# Side-chain substitutions in a minibinder against a RES/Xre antitoxin

Our target is the antitoxin of a type II RES/Xre toxin-antitoxin system from Cyclobacteriaceae.

Target sequence: MEKALKPKKATTLKSVGFLDQPIDDFSIVLCAHKGIEVDWAFELADQLMIPYDEFSSLLQFSTKTLKNYQKEEKKLNPISSEQVLKLNKMRILGLKVFGTPQFFNNWLKKPAMGLDNEIPYALLQTSGGIDLIIEELESIAHGDFS

The site combines helix and loop. The target offers hydrophobic side chains at F18, I23, F26 and L30, polar ones at Q21 and S27, and charges at D24, K34, E37 and K75.

We start from a three-helix binder of 69 residues: SVIARFERLYRREVRRYNRGVRGVEDGTLSDAGFADVVSQLIDAFSDFLDANGFTDFETIDLIIEANNS

Co-folded model of the target and the binder:
């Protein structure tokens, strides 16, 4: 089937199964530069089982501000968009490792030995903290034993 | 085809990006130098996509597909 070059609907990431395929850091940078829609970010929060008030706070916004962005069809800035994209990469790996969103969410909320007994949830506030979690999940997924 | 040219651009720029990452890790490239690397690759993609008439949503789909191919 020939590829169509016609525009797709606004929330393309939702229509493609919410990025169920892992993407590399380079693609994250490019997509972040284009900007992520708030609808996509809230869908990610649902998939991570994180309440909207907590999720908005991770991005350093109030939920009210993000809902205003949503009404105005305003995209997240590159820094927040990158954070959301990294959280989705983390989600994909977490599901691969733990099997269900519930088991992954439980792991996020308890001290993790591979993260020097930090609680992974506390690391979600920064891009670097999310990177540390991704590295740990990759180690677990590849059978890295200590 | 235009898709094939996009995929070649994608692979070339991924290599540039990965060299930049290694340069920061080994101390041969400053953070400002890496920001320049990222700015240049964003410009290269923007120029290509604008020249070929892709919308923002088409661009995100193209990047994701090239990553997964």
């Amino acid at each position: 089937m020939e590829k169509a070059l016609k525009p797709k609907k606004a929330t393309t990431l939702k229509s493609v199964g919410f990025l169920d395929q892992p993407i590399d850091d380079f693609s994250i940078v490019l997509c972040a530069h284009k900007g992520i829609e708030v609808d996509w970010a809230f869908e990610l929060a649902d998939q991570l089982m994180i309440p909207y008030d907590e999720f908005s706070s991770l991005l350093q916004f109030s939920t009210k501000t993000l809902k205003n962005y949503q009404k105005e069809e305003k995209k997240l800035n590159p820094i927040s968009s990158e954070q959301v994209l990294k959280l989705n990469k983390m989600r994909i790996l977490g599901l691969k490792v733990f099997g269900t969103p519930q088991f992954f969410n439980n792991w996020l909320k308890k001290p993790a030995m591979g993260l020097d007994n930090e609680i992974p949830y506390a690391l979600l506030q920064t891009s670097g903290g999310i990177d540390l979690i991704i590295e740990e999940l990759e180690s677990i997924a590849h059978g890295d034993f200590s | 085809s235009v898709i094939a040219r996009f995929e070649r651009l994608y692979r070339r720029e991924v290599r540039r990006y990965n060299r930049g990452v290694r340069g920061v890790e080994d101390g041969t490239l400053s953070d400002a130098g890496f920001a320049d690397v990222v700015s240049q690759l964003i410009d290269a993609f923007s120029d290509f996509l604008d020249a070929n008439g892709f919308t923002d949503f088409e661009t995100i789909d193209l990047i994701i597909e090239a990553n997964n191919s």

Every structure and outcome here comes from computation, with nothing measured in the laboratory. Each candidate is built on the best design so far, the incumbent, and compared with it.

## I63->F

We begin in the binder's third helix with I63->F, which ranks lower. A branched side chain becomes a larger aromatic one, but neither design can be placed reliably on the target, so contacts cannot tell us why.

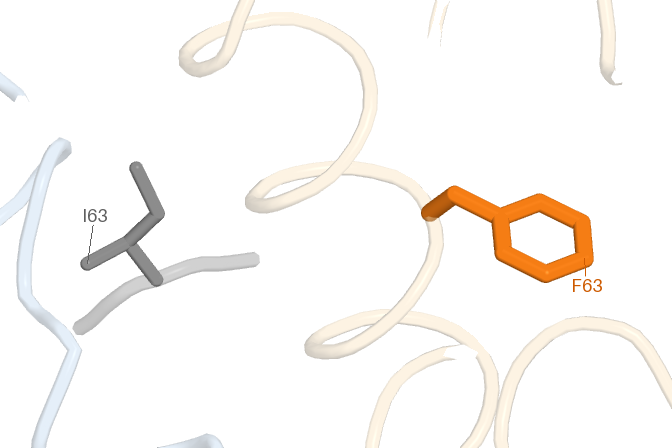
I63->F, with the old binder laid onto the new pose, shows the old side chain in gray and the new in orange; target residues, blue in other close-ups, are too distant to draw. These views use one predicted model apiece and draw its polar contacts as dashes; the description keeps to bonds found in a majority of the models.

## F57->H

On the same helix, F57->H is predicted to be neutral. Histidine keeps a ring while adding polarity, and the binder's placement stays uncertain. We keep phenylalanine.

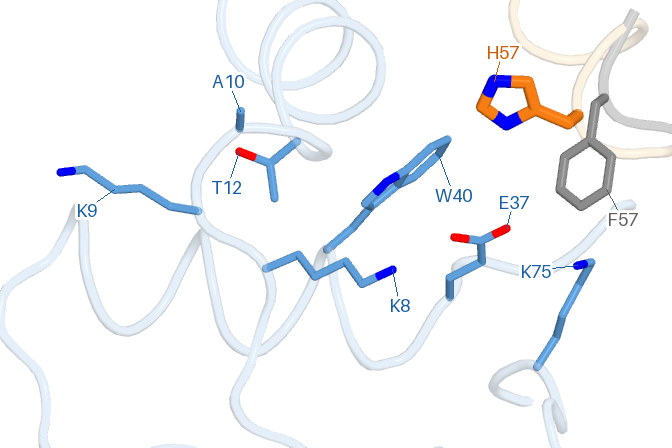
F57->H with target residues including E37, W40 and K75.

## I63->V

Back at position 63, I63->V ranks lower. Isoleucine thus outranks both a larger and a smaller hydrophobic residue, though we have no dependable geometry to explain the preference.

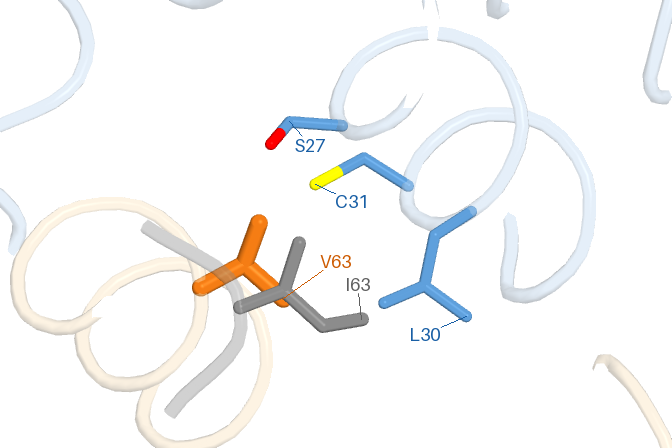
I63->V beside the target's S27, L30 and C31.

## D56->K

Reversing a charge in helix 3 with D56->K is predicted to be deleterious. With the complex unresolved, we cannot tie the loss to any particular charge pair.

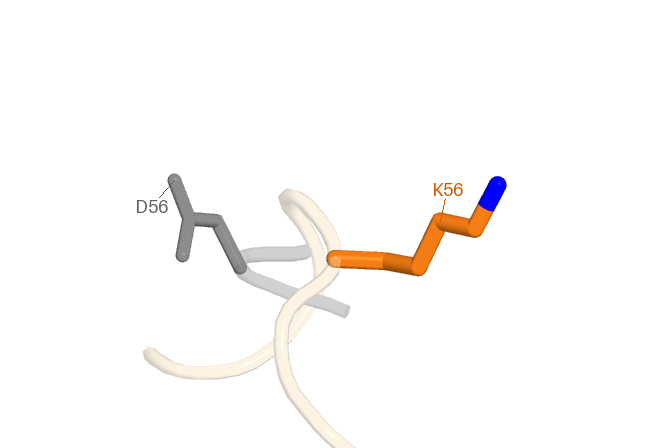
D56->K, with the old binder overlaid on the new pose and no target residue near enough to draw.

## I3->R

Near the binder's amino terminus, I3->R leaves the ranking about where it was. Trading a hydrophobic side chain for a positive one settles no binding mode, and isoleucine stays.

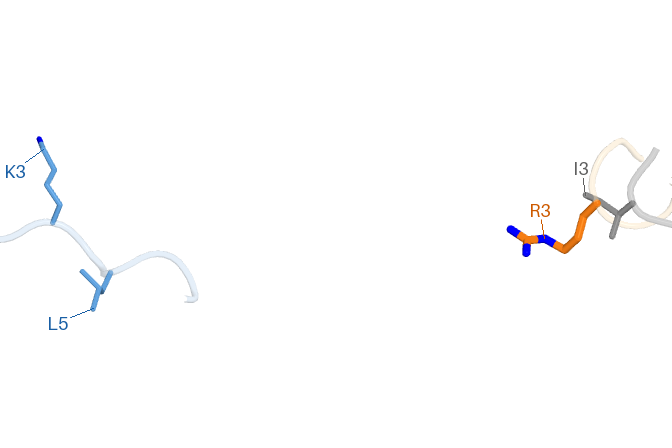
I3->R with the target's K3 and L5.

## N68->Y

The N68->Y candidate ranks lower. A small amide at the end of helix 3 gives way to a bulky phenol, but the predicted arrangement is too doubtful to supply a cause.

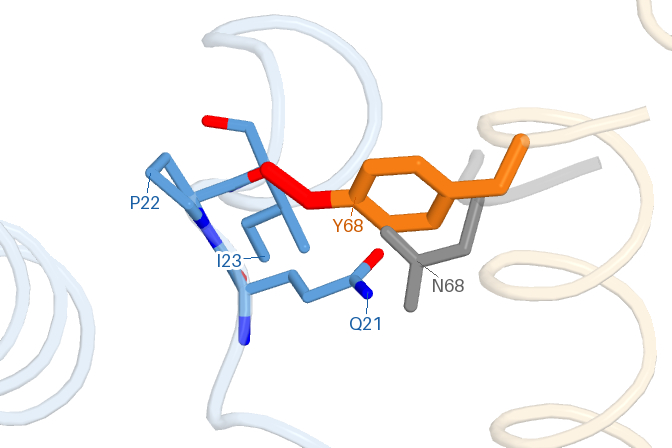
N68->Y alongside the target's Q21, P22 and I23.

## F54->L

In the loop between the binder's second and third helices, F54->L is predicted to be deleterious. Leucine is still hydrophobic, so perhaps the ring's size or shape matters, although no trustworthy contacts support that guess.

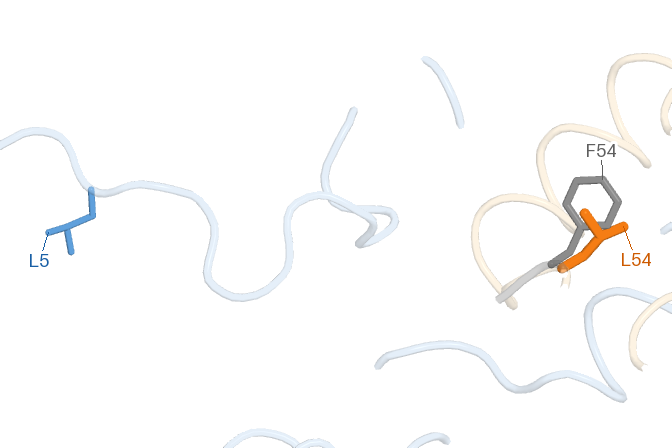
F54->L with the target's L5.

## L41->W

Enlarging a helix 2 residue through L41->W lowers the ranking. Tryptophan needs much more room than leucine, but without a settled complex we cannot say whether crowding is responsible.

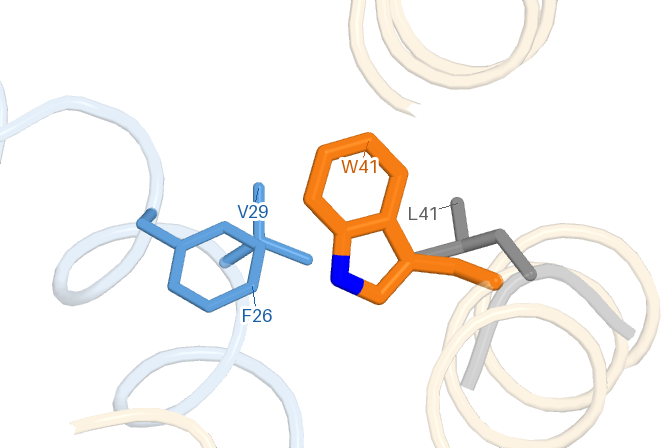
L41->W near the target's F26 and V29, with the old binder superimposed on the new pose.

## Y17->R

In helix 1, Y17->R ranks lower. An aromatic face is exchanged for a flexible, charged chain, and neither version gives contacts we can rely on. The starting design remains the incumbent.

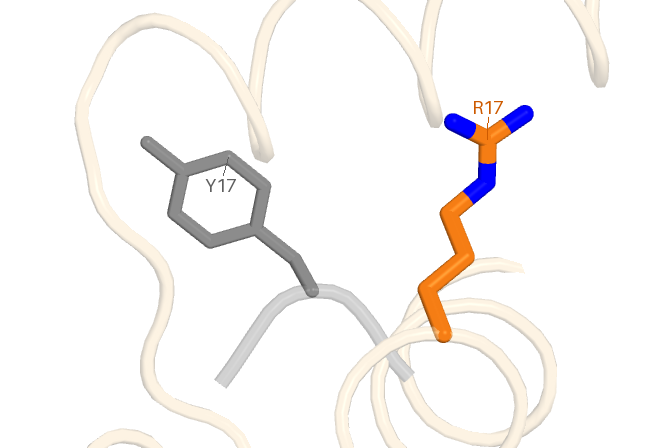
Y17->R, with the old binder aligned to the new pose and no target residue within drawing range.

## V14->Q

One turn back along that helix, V14->Q ranks far higher and becomes the incumbent. With valine the binder has no reliable placement; now its Q14 hydrogen-bonds to the target's D24 and rests against the target's F26.

Consider what glutamine offers. Its methylenes can lie against a ring while its amide donates a hydrogen bond to a carboxylate, which valine cannot do. That match to neighbouring aromatic and acidic residues plausibly fixes the binder's position. Glutamine also favors helices more than valine does, which may contribute.

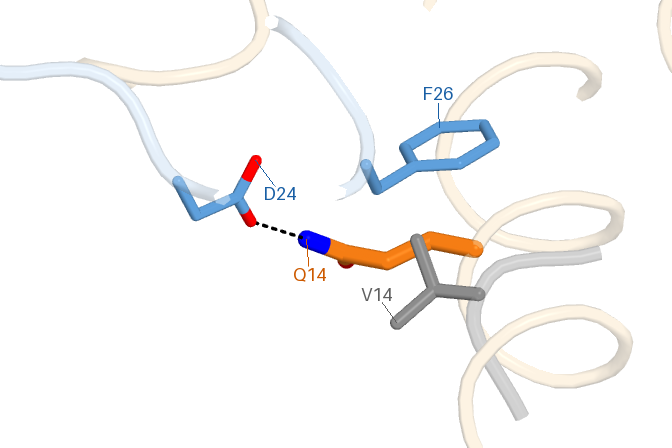
V14->Q with the target's D24 and F26.

## T59->S

In helix 3, T59->S is predicted to be beneficial, and we carry it forward. Both threonine and serine touch the target's K34, so that contact alone does not explain the gain.

Elsewhere, binder I42 picks up target L30, while binder D56 stops packing against target K34 and binder I60 leaves target W40. Removing a methyl group may let the helices settle differently against the site.

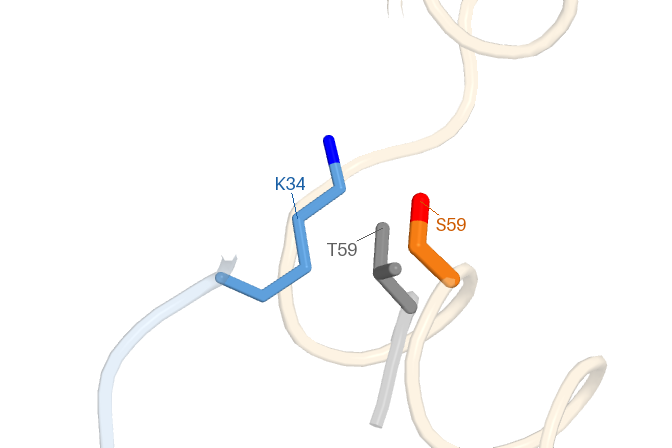
T59->S next to the target's K34.

## I3->M, V38->M and S59->Y

Together, I3->M, V38->M and S59->Y rank lower, and none is kept. Binder position 3 has no consistent target contact in either form, position 38 only grazes target V29 in both, and Y59 lies against target K34 as serine does.

The binder gains a hydrogen bond from Y10 to target D24 and packing from D56 to target K34, but its I42 and I60 lose their contacts with target L30 and K34, respectively. The tyrosine at 59 might displace neighbouring packing, but we cannot separate its effect from those of the methionines.

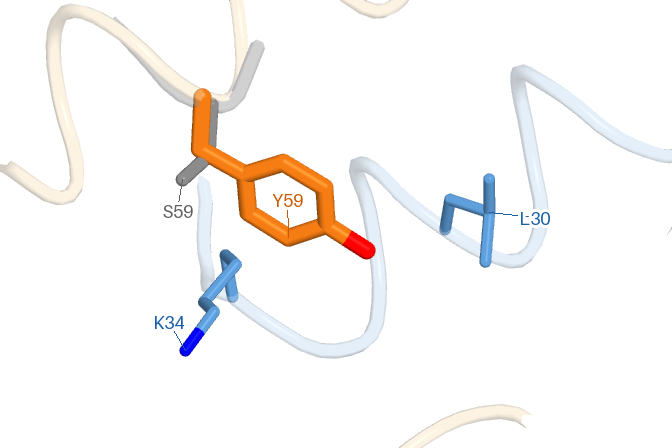
S59->Y with the target's L30 and K34.

## F45->V, F57->D and D61->E

The combination of F45->V, F57->D and D61->E ranks higher and takes over as the incumbent. In helix 2, F45 touches target F26 and L30, whereas the smaller V45 keeps only L30. In helix 3, position 57 gives up packing against target L13 and E37 for a salt bridge to target K75, at the price of sitting near the like-charged E37. Position 61, which as aspartate merely brushes target L13, now reaches target F18.

The surroundings shift too. Binder D50 takes over the salt bridge to target K34 from binder D56, which now packs against that lysine, and binder I42 moves from target L30 to V29. The new charge pairing and glutamate's longer reach may outweigh the lost aromatic packing, but the credit belongs to the set.

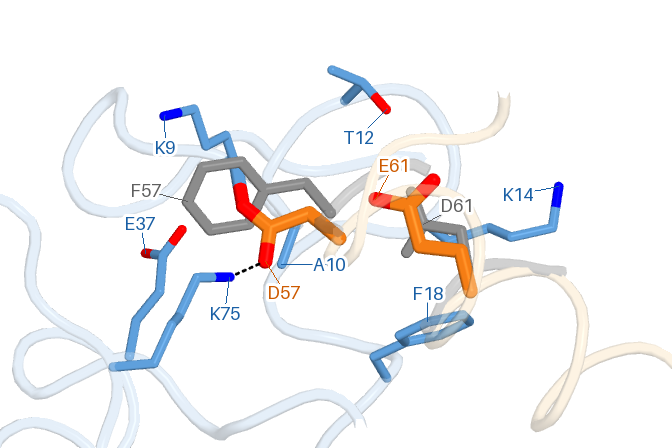
F57->D and D61->E among target residues including F18, E37 and K75.

## Y17->H

Returning to helix 1, Y17->H is predicted to be neutral. Histidine lies against the target's D25 and F26 just as tyrosine does, suggesting that either ring can serve here. That fits the earlier loss with arginine, although the background differs. Tyrosine stays.

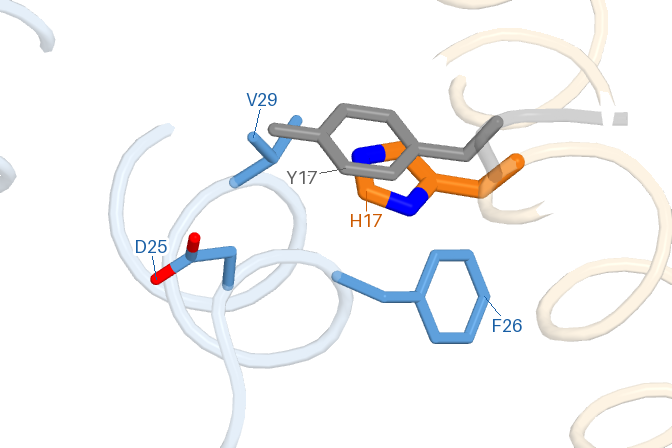
Y17->H with the target's D25, F26 and V29.

## D57->E

Lengthening an acid in helix 3 with D57->E makes little difference to the ranking. Both versions form a salt bridge with target K75 and sit near target E37. Glutamate adds contact with target L13, and binder D56 now touches K75, with no evident benefit, so we retain aspartate. The unchanged charge pattern may explain the tie.

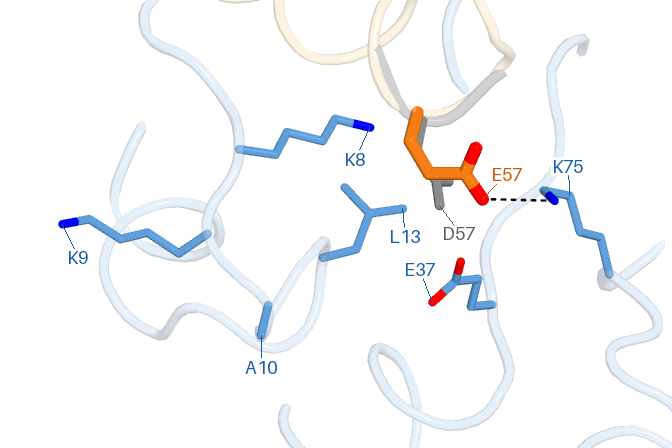
D57->E with target residues including L13, E37 and K75.

## Y10->I, V38->M and I64->W

The candidate carrying Y10->I, V38->M and I64->W ranks far lower and is set aside. In helix 1, Y10 covers target F26 and L30 and hydrogen-bonds to target S27; isoleucine, shorter and without a hydroxyl, keeps only F26. In helix 2, M38 makes fuller contact with target V29 than valine does.

In helix 3, W64 retains isoleucine's contacts with target F18 and I23 but exchanges Q21 for L85. Nearby, binder N67 loses its hydrogen bond to the backbone of target D24. The added bulk seems a poor trade for the lost hydrogen bonds and packing, though we cannot assign blame to one substitution.

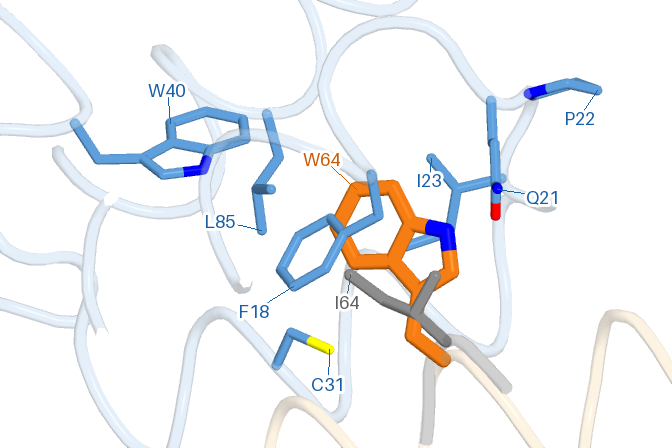
I64->W with target residues including F18, Q21, I23 and L85.

## D50->N, D56->R and I64->R

As a group, D50->N, D56->R and I64->R are predicted to be strongly deleterious, so the incumbent stands. Neutralizing binder position 50 reduces its salt bridge with target K34 to a glancing touch. Binder R56 still meets K34 and adds a salt bridge to target E37 and a hydrogen bond to the backbone of target G35. However, it brings positive charge up against target K75, and binder D57 loses its salt bridge there.

Binder R64 keeps contact with target F18 and I23 and hydrogen-bonds to Q21, while binder I60 regains target W40. New contacts evidently do not guarantee a better design. Losing both lysine pairings and placing a charge against hydrophobic residues are plausible costs, but neither is tested alone.

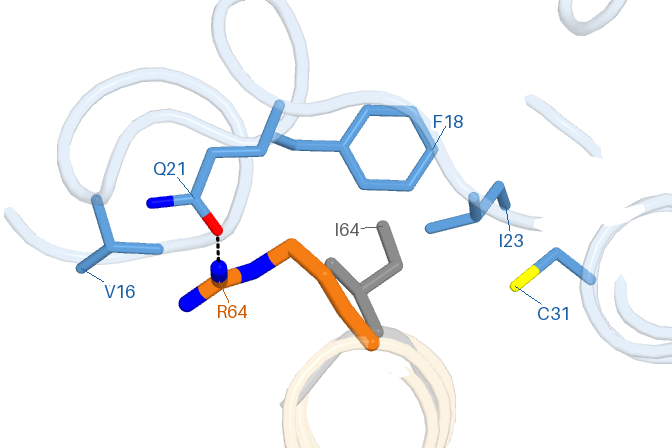
I64->R with target residues including F18, Q21 and I23.

## What this target wants from a binder

The best design carries V14->Q, F45->V, F57->D, T59->S and D61->E. It ranks far higher than the start, and its interface is predicted with confidence.

Final sequence: SVIARFERLYRREQRRYNRGVRGVEDGTLSDAGFADVVSQLIDAVSDFLDANGFTDDESIELIIEANNS

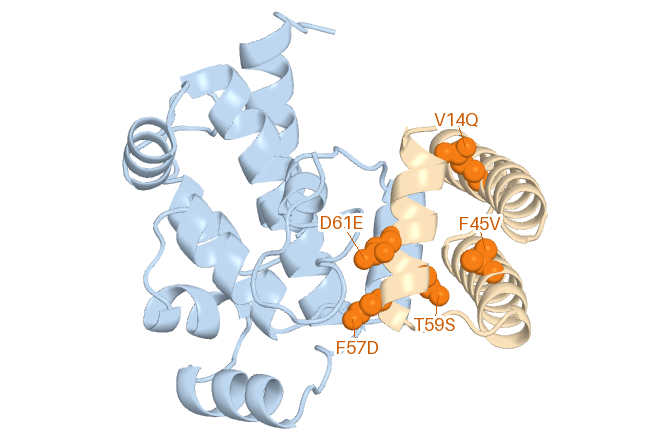
The whole final complex, with the target in pale blue, the binder in pale orange and side chains that differ from the start as orange spheres.

The predictions most clearly favor glutamine at binder position 14, serving both D24 and F26 of the target. The binder's Y10, E13, Y17 and L41 also gather around F26, with Y10 hydrogen-bonding to target S27 and either tyrosine or histidine fitting at 17.

Across the target's hydrophobic surface, from F18 and I23 to V29, L30 and C31, the favored design uses aliphatic side chains at binder positions 42, 45, 60, 63 and 64, joined by E61 against F18. The binder's N67 and N68 supply amides that hydrogen-bond to the target's Q21-to-D24 loop, with N67 also reaching S27. Near the target's lysines, the predictions favor a small serine at 59 and, on evidence from grouped substitutions, acids at 50 and 57 to pair with K34 and K75.

What they discourage is positive charge at binder position 56, arginine at 17, leucine in place of loop residue F54, resizing I63, and large aromatics at 41 or 68. With less certainty about individual causes, they also argue against giving up Y10, enlarging S59, or putting bulk or charge at position 64.